# Reshaping a Nanobody Against Glucokinase Regulatory Protein

The target is glucokinase regulatory protein (Enterobacterales), and the binder is a nanobody.

Target sequence: MYSNLRVDVQADNSHWAERQIAIVMAATDCTRSEAKAALASCHQHCRTAILMLLSGLDAWHARELLTKHHDHLRLALREAQRSAVTPAQ

Starting nanobody, numbered sequentially from its first residue: EVQLQASGGGFVQPGGSLRLSCAASGSILSRYIIGWFRQAPGKEREFVSAISSSGGGGSYYADSVKGRFTISRDNSKNTVYLQMNSLRAEDTATYYCAPLAGRRVREEYGYWGQGTQVTVSS

This is the structural model for those sequences.
């Protein structure tokens, strides 16, 4: 079991986190703080964070839609947008 | 059609406290991650805080408000709260609640309801 902390692990975690934030910001045109919040809420799952920020859905519902659509972000987003625009007659 | 209504703003002295409320309609609180945003005159709208709807999720804060503001929710009343303590002049702004979404999505979907004014001055 890996149980000790290394300086290299901390540096790698920092670079990884920054890359995830940058990817999310580029895909969604959001602020850094918004990207950080979305990523934290979905345990750093980039595709889920992107769907959250393109739809407003929380992490659980965004993940559910991604699973329904076999991780195809475009299809999950299309369904999310259809529901958000006209939810009632 | 689904709207978020922010309320609870007012005038307060530096160091004071206010609690903002965000009332939602429909099932928005069960499906969307809700955030508080603020905009001061002449400045861009900025993220303040967000709260997840799911269990095990958490609360998220901009660095400028950590330790002073607390977001919470009451699902039985379909309301999200922002408790603002140790208020400063820099916190003066119109506060809005909306789903946490990118700029284009927020503008396209019109989720912004009426904001509530918070003024911190002597």
């Amino acid at each position: 079991m890996y149980s000790n902390l290394r300086v290299d692990v901390q540096a790698d975690n920092s670079h990884w986190a920054e890359r995830q934030i940058a990817i999310v910001m580029a895909a969604t045109d959001c602020t850094r703080s918004e990207a950080k919040a979305a990523l934290a809420s979905c345990h750093q799952h980039c595709r889920t964070a992107i769907l959250m920020l393109l739809s407003g859905l929380d992490a659980w519902h965004a993940r559910e839609l991604l699973t329904k659509h076999h991780d195809h972000l475009r299809l999950a987003l299309r369904e999310a947008q259809r529901s958000a625009v006209t939810p009632a007659q | 059609e689904v709207q978020l209504q922010a309320s609870g703003g007012g005038f307060v002295q530096p160091g004071g406290s206010l609690r903002l409320s965000c009332a939602a309609s429909g099932s928005i609180l069960s499906r969307y991650i809700i955030g508080w945003f603020r905009q001061a005159p002449g400045k861009e709208r900025e993220f303040v805080s967000a709260i997840s709807s799911s269990g095990g999720g958490g609360s998220y804060y901009a660095d400028s408000v950590k330790g002073r503001f607390t977001i919470s929710r009451d699902n039985s009343k379909n309301t999200v709260y922002l408790q603002m303590n140790s208020l400063r002049a820099e916190d003066t702004a119109t506060y809005y609640c909306a789903p946490l979404a990118g700029r284009r999505v927020r503008e396209e979907y019109g989720y912004w309801g009426q904001g509530t004014q918070v003024t911190v001055s002597s």

Every structure and outcome here is computed rather than measured, so experiments could tell a different story about binding.

## 1. Gly102 to Val

Gly102 sits in the binder's CDR3, where its backbone hydrogen-bonds with the backbone of the target's Leu53. What does a side chain add here?

Prediction: the variant outperforms the starting design in silico and becomes the best design so far. Val102 keeps the backbone bond and now touches the target's Thr28, Cys30 and Leu53. Binder Arg103 loses its salt bridge with target Asp29, yet the net effect is positive. The likely reason is that valine offers a nonpolar surface where glycine has none.

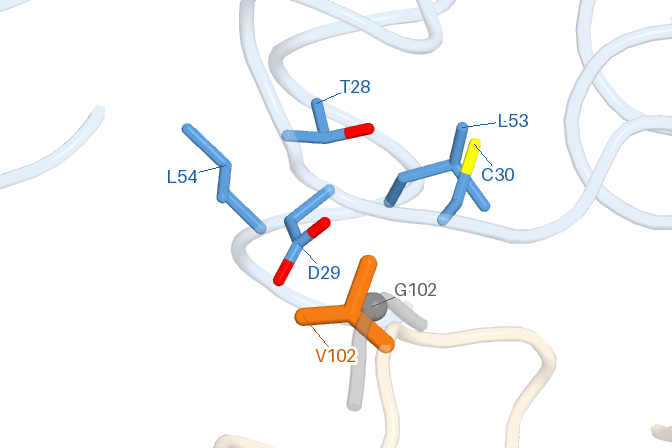
Close-up of Gly102 to Val, with the old side chain gray, the new one orange and target residues including Thr28, Cys30 and Leu53 blue. Only one of the repeated predictions is pictured each time, with dashes for its possible hydrogen bonds; the description keeps to bonds found in a majority of the models.

## 2. Ile28 to Thr with Arg104 to Leu

In CDR1, Ile28 lightly touches the target's Val85. In CDR3, Arg104 grazes Leu54. Can both be replaced?

Prediction: this pair is expected to hurt badly, and the best design so far stands. The model no longer settles on a well-defined complex, so there are no new contacts to read. The old contacts were slight and don't explain so large a drop, nor can the two substitutions be told apart.

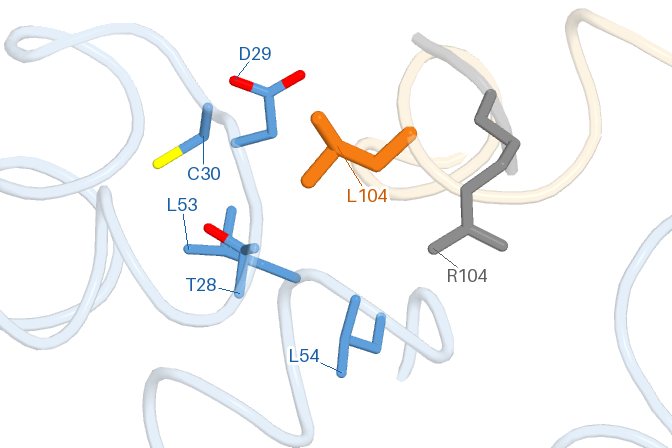
Close-up of Arg104 to Leu, near the target's Thr28, Asp29, Cys30, Leu53 and Leu54.

## 3. Ile33 to Met with Ser53 to Ala

Ile33, in CDR1, lies against the target's Met52 and Asp58 and shares a backbone bond with Gly56. Ser53, in CDR2, hydrogen-bonds to Asp58 through its side chain. What if one becomes longer and the other loses its hydroxyl?

Prediction: the effect is positive, and both substitutions are carried forward. Met33 keeps the Gly56 bond but now rests on the target's Ser41. Ala53 still reaches Asp58, through its own backbone. The serine hydroxyl therefore seems dispensable, though the pair doesn't show which substitution brings the gain.

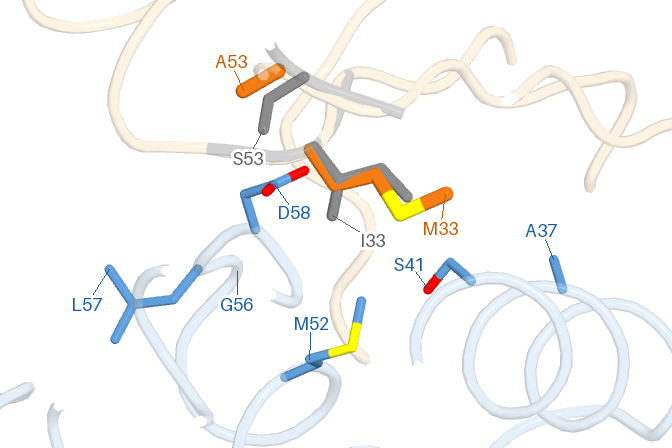
Close-up of Ile33 to Met and Ser53 to Ala, with target residues including Ser41, Met52, Gly56 and Asp58.

## 4. Tyr32 to Gln with Gly110 to Asn

Tyr32, in CDR1, lies against the target's Gly56 and Leu57. Gly110, in CDR3, has no lasting contact with the target. Can a polar chain replace the aromatic ring while position 110 gains bulk?

Prediction: the variant underperforms by a wide margin in silico, and the best design so far is kept. Gln32 still touches Gly56 and hydrogen-bonds to the backbone of Leu57, while Asn110 gains nothing steady. One possible reason is that glutamine lacks tyrosine's broad aromatic surface, but Asn110 may share the blame.

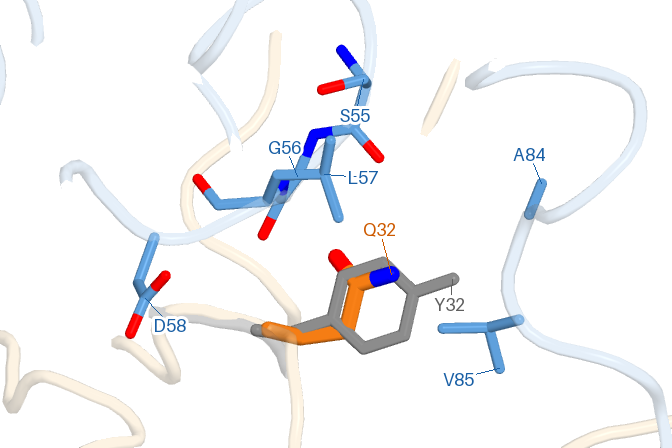
Close-up of Tyr32 to Gln, with target residues including Gly56, Leu57 and Val85.

## 5. Met33 to Ile with Arg104 to His

Met33 touches the target's Ser41 and bonds to Gly56 through its backbone. Arg104 makes no steady contact. Does isoleucine work at position 33 now that its surroundings have changed?

Prediction: the pair is expected to hurt, and Met33 and Arg104 remain. Ile33 regains contact with the target's Met52 and Asp58 and keeps the Gly56 bond; His104 touches nothing steadily. Ala53 loses its backbone bond to Asp58, which may contribute, but the contacts don't settle the matter.

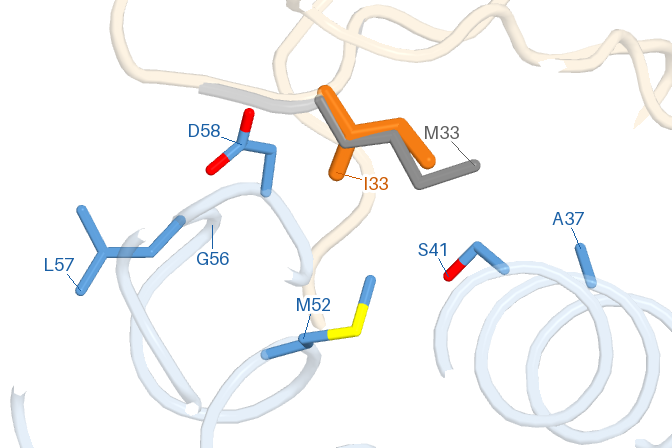
Close-up of Met33 to Ile, with target residues including Ser41, Met52, Gly56 and Asp58.

## 6. Arg31 to Leu with Ala101 to Pro

In CDR1, Arg31 touches the target's Leu57 and Ser83 and shares a backbone bond with Asp58. In CDR3, Ala101 lies lightly near Glu34, Leu53 and Gly56. What follows if the charge goes and a proline arrives?

Prediction: the effect is strongly negative, so neither substitution is kept. No well-defined complex emerges. Leucine's lack of positive charge may matter beside the acidic Asp58, but proline could equally be the cause.

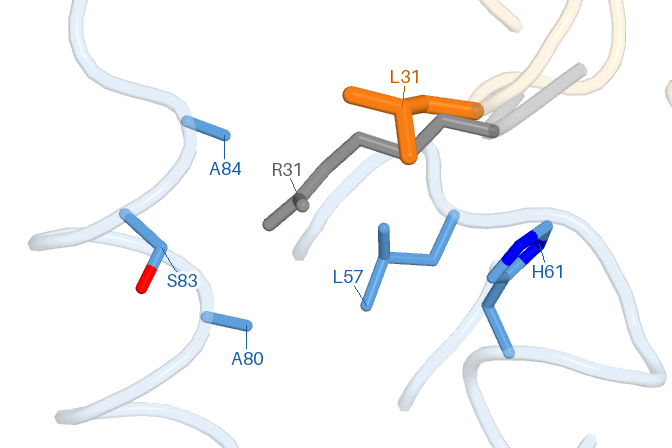
Close-up of Arg31 to Leu, with target residues including Leu57, His61 and Ser83.

## 7. Leu100 to Phe with Arg106 to Asn

Both residues are in CDR3. Leu100 rests on the target's Glu34, Ala38 and Leu53, and Arg106 forms a salt bridge with Glu34. Is a ring at 100 worth having if that salt bridge is given up?

Prediction: the variant outperforms the best design so far in silico and takes its place. Phe100 keeps all three contacts and adds Ala37, while Asn106 touches nothing steadily. Phenylalanine's larger nonpolar surface probably helps, though the two substitutions are not separated.

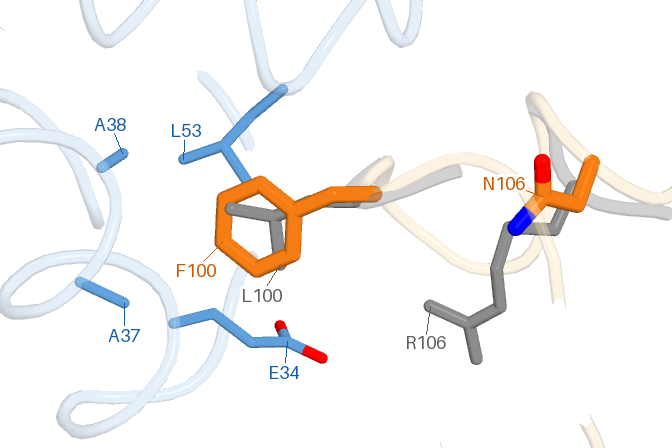
Close-up of Leu100 to Phe and Arg106 to Asn, with the target's Glu34, Ala37, Ala38 and Leu53.

## 8. Ser52 to Thr

Ser52, in CDR2, comes only lightly near the target's Asp58. Does one extra methyl group matter?

Prediction: the substitution is expected neither to help nor to hurt noticeably, and Ser52 stays. Thr52 has no steady contact, and binder Tyr32 loses its contacts with the target's Val85. A position that contributes so little directly is plausibly tolerant of a small change.

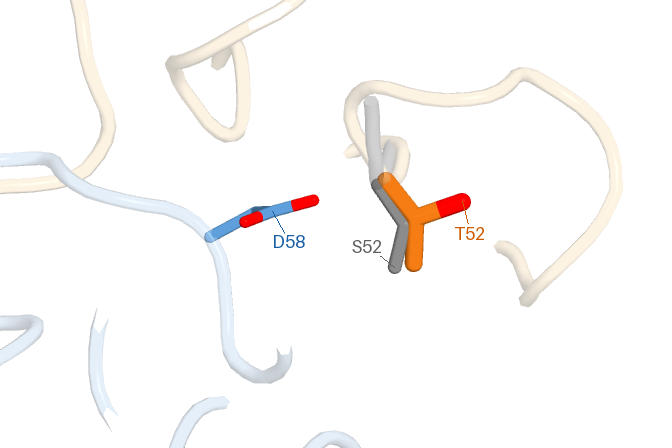
Close-up of Ser52 to Thr beside the target's Asp58.

## 9. Ser27 to Gly with Ala101 to Pro

Ser27, in CDR1, grazes the target's Val85. Ala101 has light contacts with Met52, Leu53, Ser55 and Gly56. How does proline at 101 fare with a different partner?

Prediction: the variant falls far short in silico, leaving the best design so far unchanged. Again the model finds no well-defined complex. Proline's rigidity may disturb CDR3, a reading that fits both variants carrying it, but neither tests it alone.

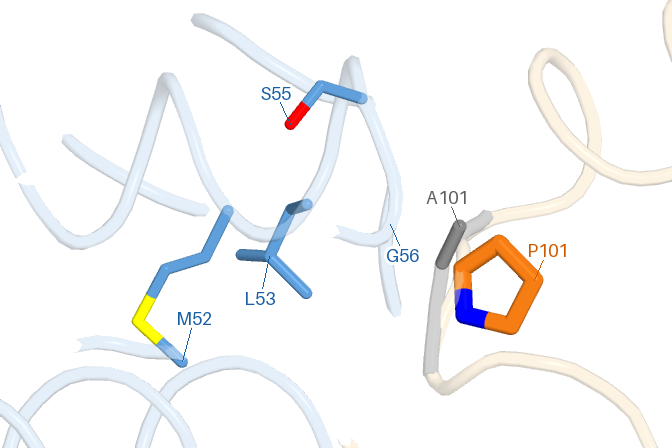
Close-up of Ala101 to Pro, with the target's Met52, Leu53, Ser55 and Gly56.

## 10. Arg31 to Leu with Tyr32 to Asp

Arg31 touches the target's Leu57 and Ser83, hydrogen-bonding to the backbone of Ser83 with its side chain and to Asp58 backbone to backbone. Tyr32 covers Gly56, Leu57 and Val85 and hydrogen-bonds to Val85's backbone. Can this CDR1 pair become leucine and aspartate?

Prediction: the pair is expected to hurt severely, and both original residues stay. The complex is no longer well defined. Aspartate's negative charge is a likely poor substitute for an aromatic ring resting on largely nonpolar residues, though Leu31 may contribute.

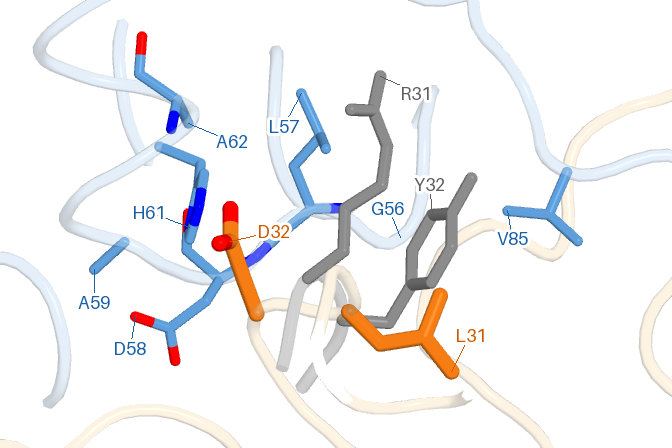
Close-up of Arg31 to Leu and Tyr32 to Asp, laid onto the earlier design's pose, with target residues including Leu57, Asp58 and Val85.

## 11. Phe100 to Thr with Gly110 to Val

Phe100 rests on the target's Glu34, Ala37, Ala38 and Leu53. Gly110 lightly touches Pro87. Can a small, polar residue fill the first position?

Prediction: the variant underperforms in silico, and Phe100 and Gly110 are retained. Thr100 makes only faint contacts with Met52, Leu53 and Gly56, while Val110 touches Pro87 no more than glycine does. The loss of aromatic bulk at 100 is a reasonable suspect.

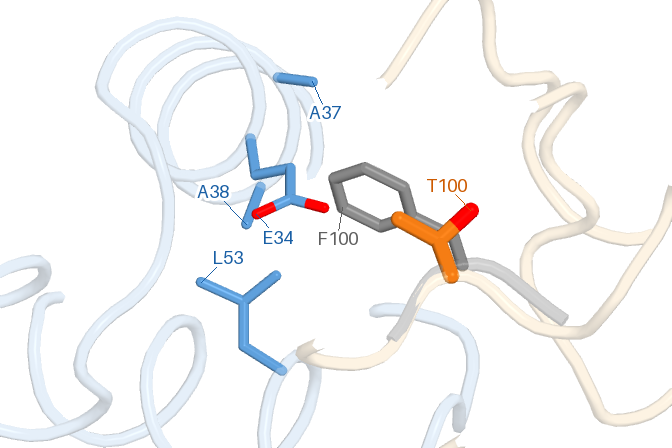
Close-up of Phe100 to Thr, with the target's Glu34, Ala37, Ala38 and Leu53.

## 12. Val102 to Trp with Tyr111 to Ile

Val102 touches the target's Thr28, Cys30 and Leu53 and keeps its backbone bond to Leu53. Tyr111, also in CDR3, lies on Val85 and hydrogen-bonds to its backbone. Would a bigger ring at 102 and a plain aliphatic chain at 111 serve better?

Prediction: the effect is strongly negative, and the best design so far holds. Neither new residue keeps a steady contact. Tryptophan may be too large for valine's place, and isoleucine lacks the hydroxyl to replace tyrosine's hydrogen bond.

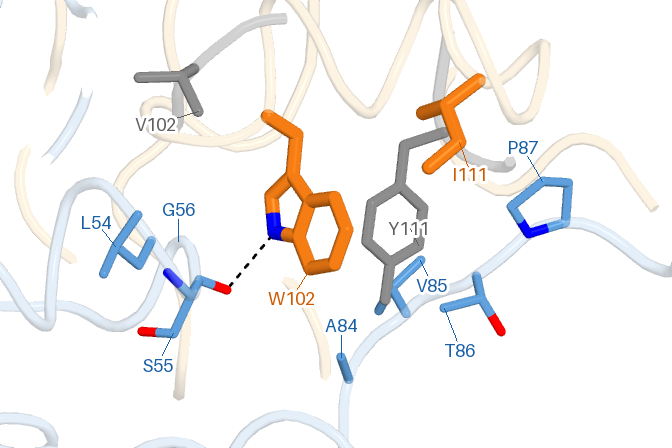
Close-up of Val102 to Trp and Tyr111 to Ile, with target residues including Leu54, Val85 and Pro87.

## 13. Met33 to Ile with Val105 to Leu

Met33 touches the target's Ser41 and bonds to Gly56. Val105, in CDR3, rests on Leu54 and Ser55. What does isoleucine do when paired with a longer residue at 105?

Prediction: this variant is expected to hurt badly, so Met33 and Val105 stay. Ile33 again reaches Met52 and Asp58 and keeps the Gly56 bond, but Leu105 retains only Ser55. The larger leucine may fit less well at 105, though the substitutions remain entangled.

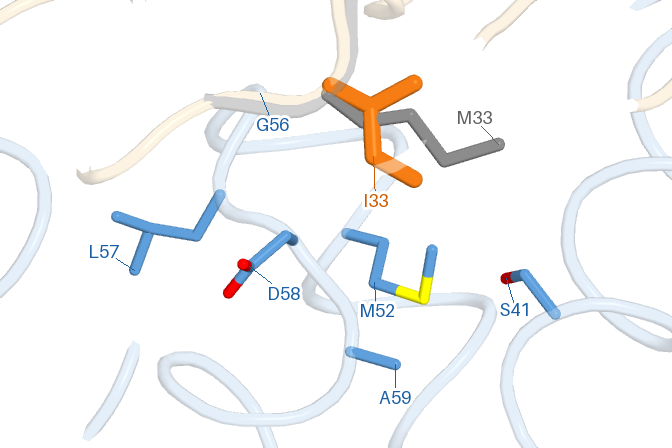
Close-up of Met33 to Ile, with target residues including Ser41, Met52, Gly56 and Asp58.

## 14. Phe100 to Tyr with Val102 to Phe

Phe100 covers the target's Glu34, Ala37, Ala38 and Leu53; Val102 meets Thr28, Cys30 and Leu53. Can one gain a hydroxyl and the other a ring?

Prediction: the variant underperforms by a wide margin in silico and is set aside. No well-defined complex remains. Excess size at 102 is one possible reason, in keeping with the tryptophan variant, but Tyr100 may also matter.

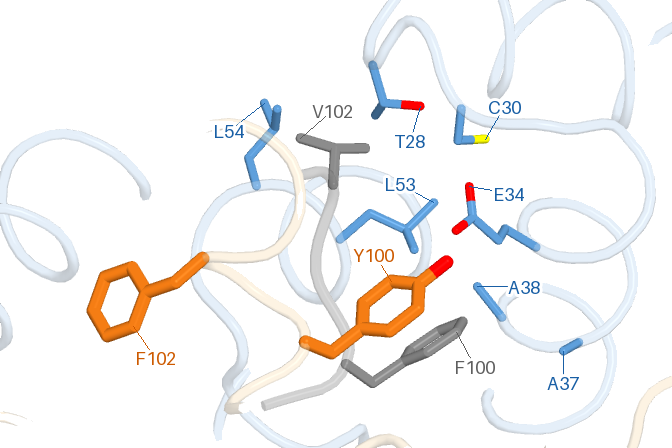
Close-up of Phe100 to Tyr and Val102 to Phe, with target residues including Thr28, Glu34, Ala37 and Leu53.

## 15. Met33 to Asp with Tyr111 to Arg

Met33 touches the target's Ser41 and bonds to Gly56, while Tyr111 covers Val85 and hydrogen-bonds to its backbone. Are charges acceptable at both positions?

Prediction: the effect is strongly negative, and neither charge is kept. The model again gives no well-defined complex. Asp33 may suffer from the nearby negative charge of the target's Asp58, but Arg111 could be just as responsible.

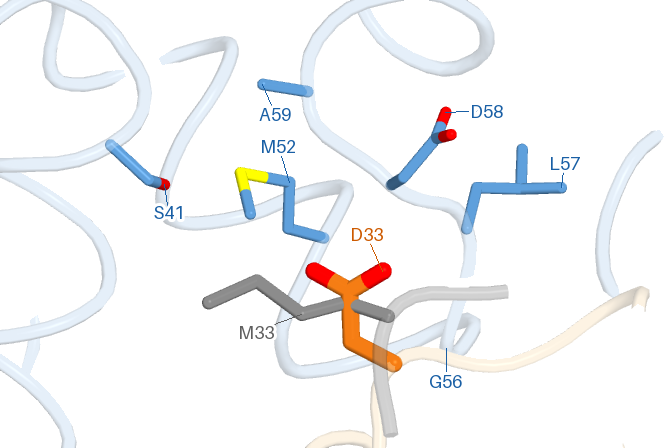
Close-up of Met33 to Asp, with target residues including Ser41, Met52, Gly56 and Asp58.

## 16. Phe100 to Ile with Tyr111 to Met

Phe100 rests on the target's Glu34, Ala37, Ala38 and Leu53, and Tyr111 on Val85. Can nonpolar chains without rings take over?

Prediction: the pair is expected to hurt, and both aromatic residues stay. Ile100 only lightly brushes the old surface, and Met111 has no steady contact. Being nonpolar seems insufficient; the missing aromatic surface may be what counts.

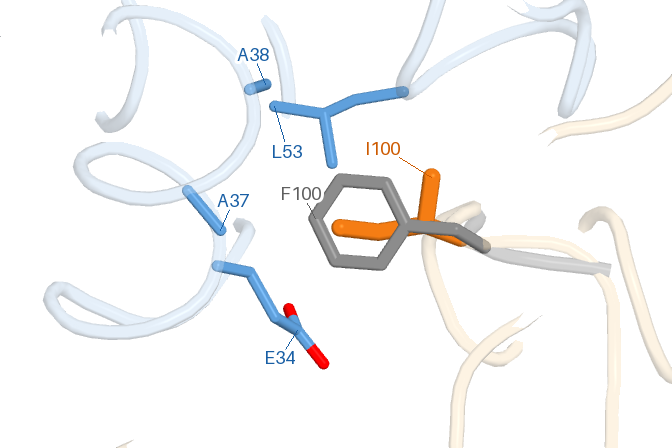
Close-up of Phe100 to Ile, with the target's Glu34, Ala37, Ala38 and Leu53.

## 17. Met33 to Phe with Phe100 to Ala

Met33 contacts the target's Ser41 and Gly56; Phe100 covers Glu34, Ala37, Ala38 and Leu53. Can a ring at 33 make up for losing the one at 100?

Prediction: the variant underperforms in silico, so the best design so far remains. Phe33 touches Ala37, Ser41, Met52 and Asp58 and keeps the Gly56 bond, but Ala100 only skims Met52 and Leu53. Alanine's small size probably leaves a deficit that the added contacts don't repay.

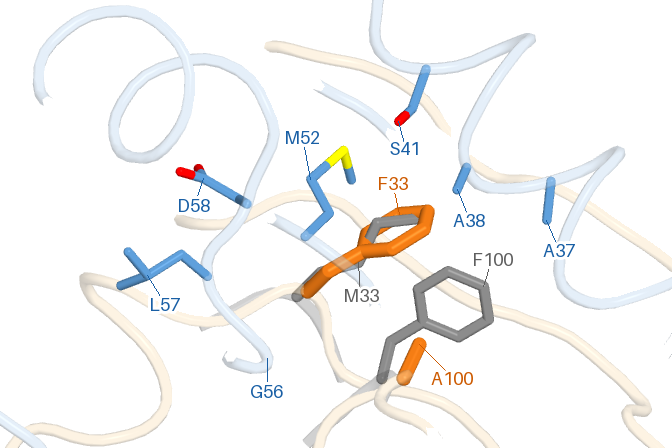
Close-up of Met33 to Phe and Phe100 to Ala, with target residues including Ala37, Ser41, Met52 and Leu53's neighbor Gly56.

## 18. Phe100 to Tyr with Ala101 to Leu

Phe100 holds its contacts with the target's Glu34, Ala37, Ala38 and Leu53, and Ala101 lies lightly near Met52, Leu53, Ser55 and Gly56. Does tyrosine do better beside a larger neighbor?

Prediction: the effect is strongly negative, and neither substitution is carried forward. Tyr100 hydrogen-bonds to the backbone of Glu34 but loses Ala37. Leu101 gains Leu54, Ser55 and Gly56, while binder Val105 loses Leu54. The new contacts don't explain the drop; crowding by the larger Leu101 is only a possibility.

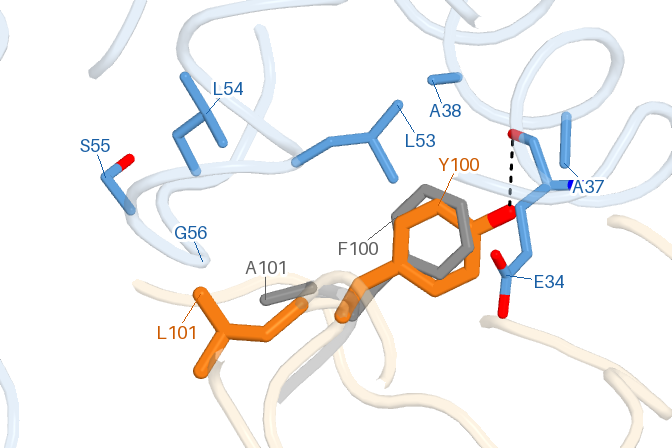
Close-up of Phe100 to Tyr and Ala101 to Leu, with target residues including Glu34, Ala37, Leu53 and Gly56.

## The final design

The overall best carries Ile33 to Met, Ser53 to Ala, Leu100 to Phe, Gly102 to Val and Arg106 to Asn. It is predicted to be far better than the starting design.

Final nanobody sequence: EVQLQASGGGFVQPGGSLRLSCAASGSILSRYMIGWFRQAPGKEREFVSAISASGGGGSYYADSVKGRFTISRDNSKNTVYLQMNSLRAEDTATYYCAPFAVRRVNEEYGYWGQGTQVTVSS

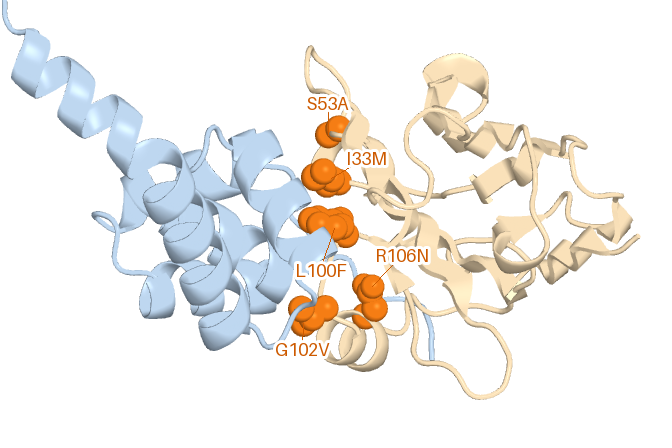
The whole final complex, target pale blue and binder pale orange, with side chains that differ from the start shown as orange spheres.

## What this target wants from a binder

The predictions favor a nonpolar CDR3 against the target's Glu34, Ala37, Ala38 and Leu53. Position 100 suits phenylalanine: threonine, isoleucine, alanine and tyrosine all appear in losing variants, though always with a partner. Position 102 favors valine, whose gain over glycine is the one improvement isolated to a single substitution. Larger rings there appear only in losing pairs.

In CDR1, keeping Arg31 and Tyr32 is the safer choice, as is keeping Tyr111 in CDR3 against the target's Val85. Methionine is the best residue seen at 33; isoleucine, phenylalanine and aspartate all accompany losses, even where contacts increase. Alanine serves at 53, and Ser52 tolerates threonine.

The predictions advise against proline or leucine at 101, and give no support for leucine at 105, though none of these was tested alone. More contacts don't guarantee a better variant, and a salt bridge can be expendable: the design improves without Arg106's link to Glu34.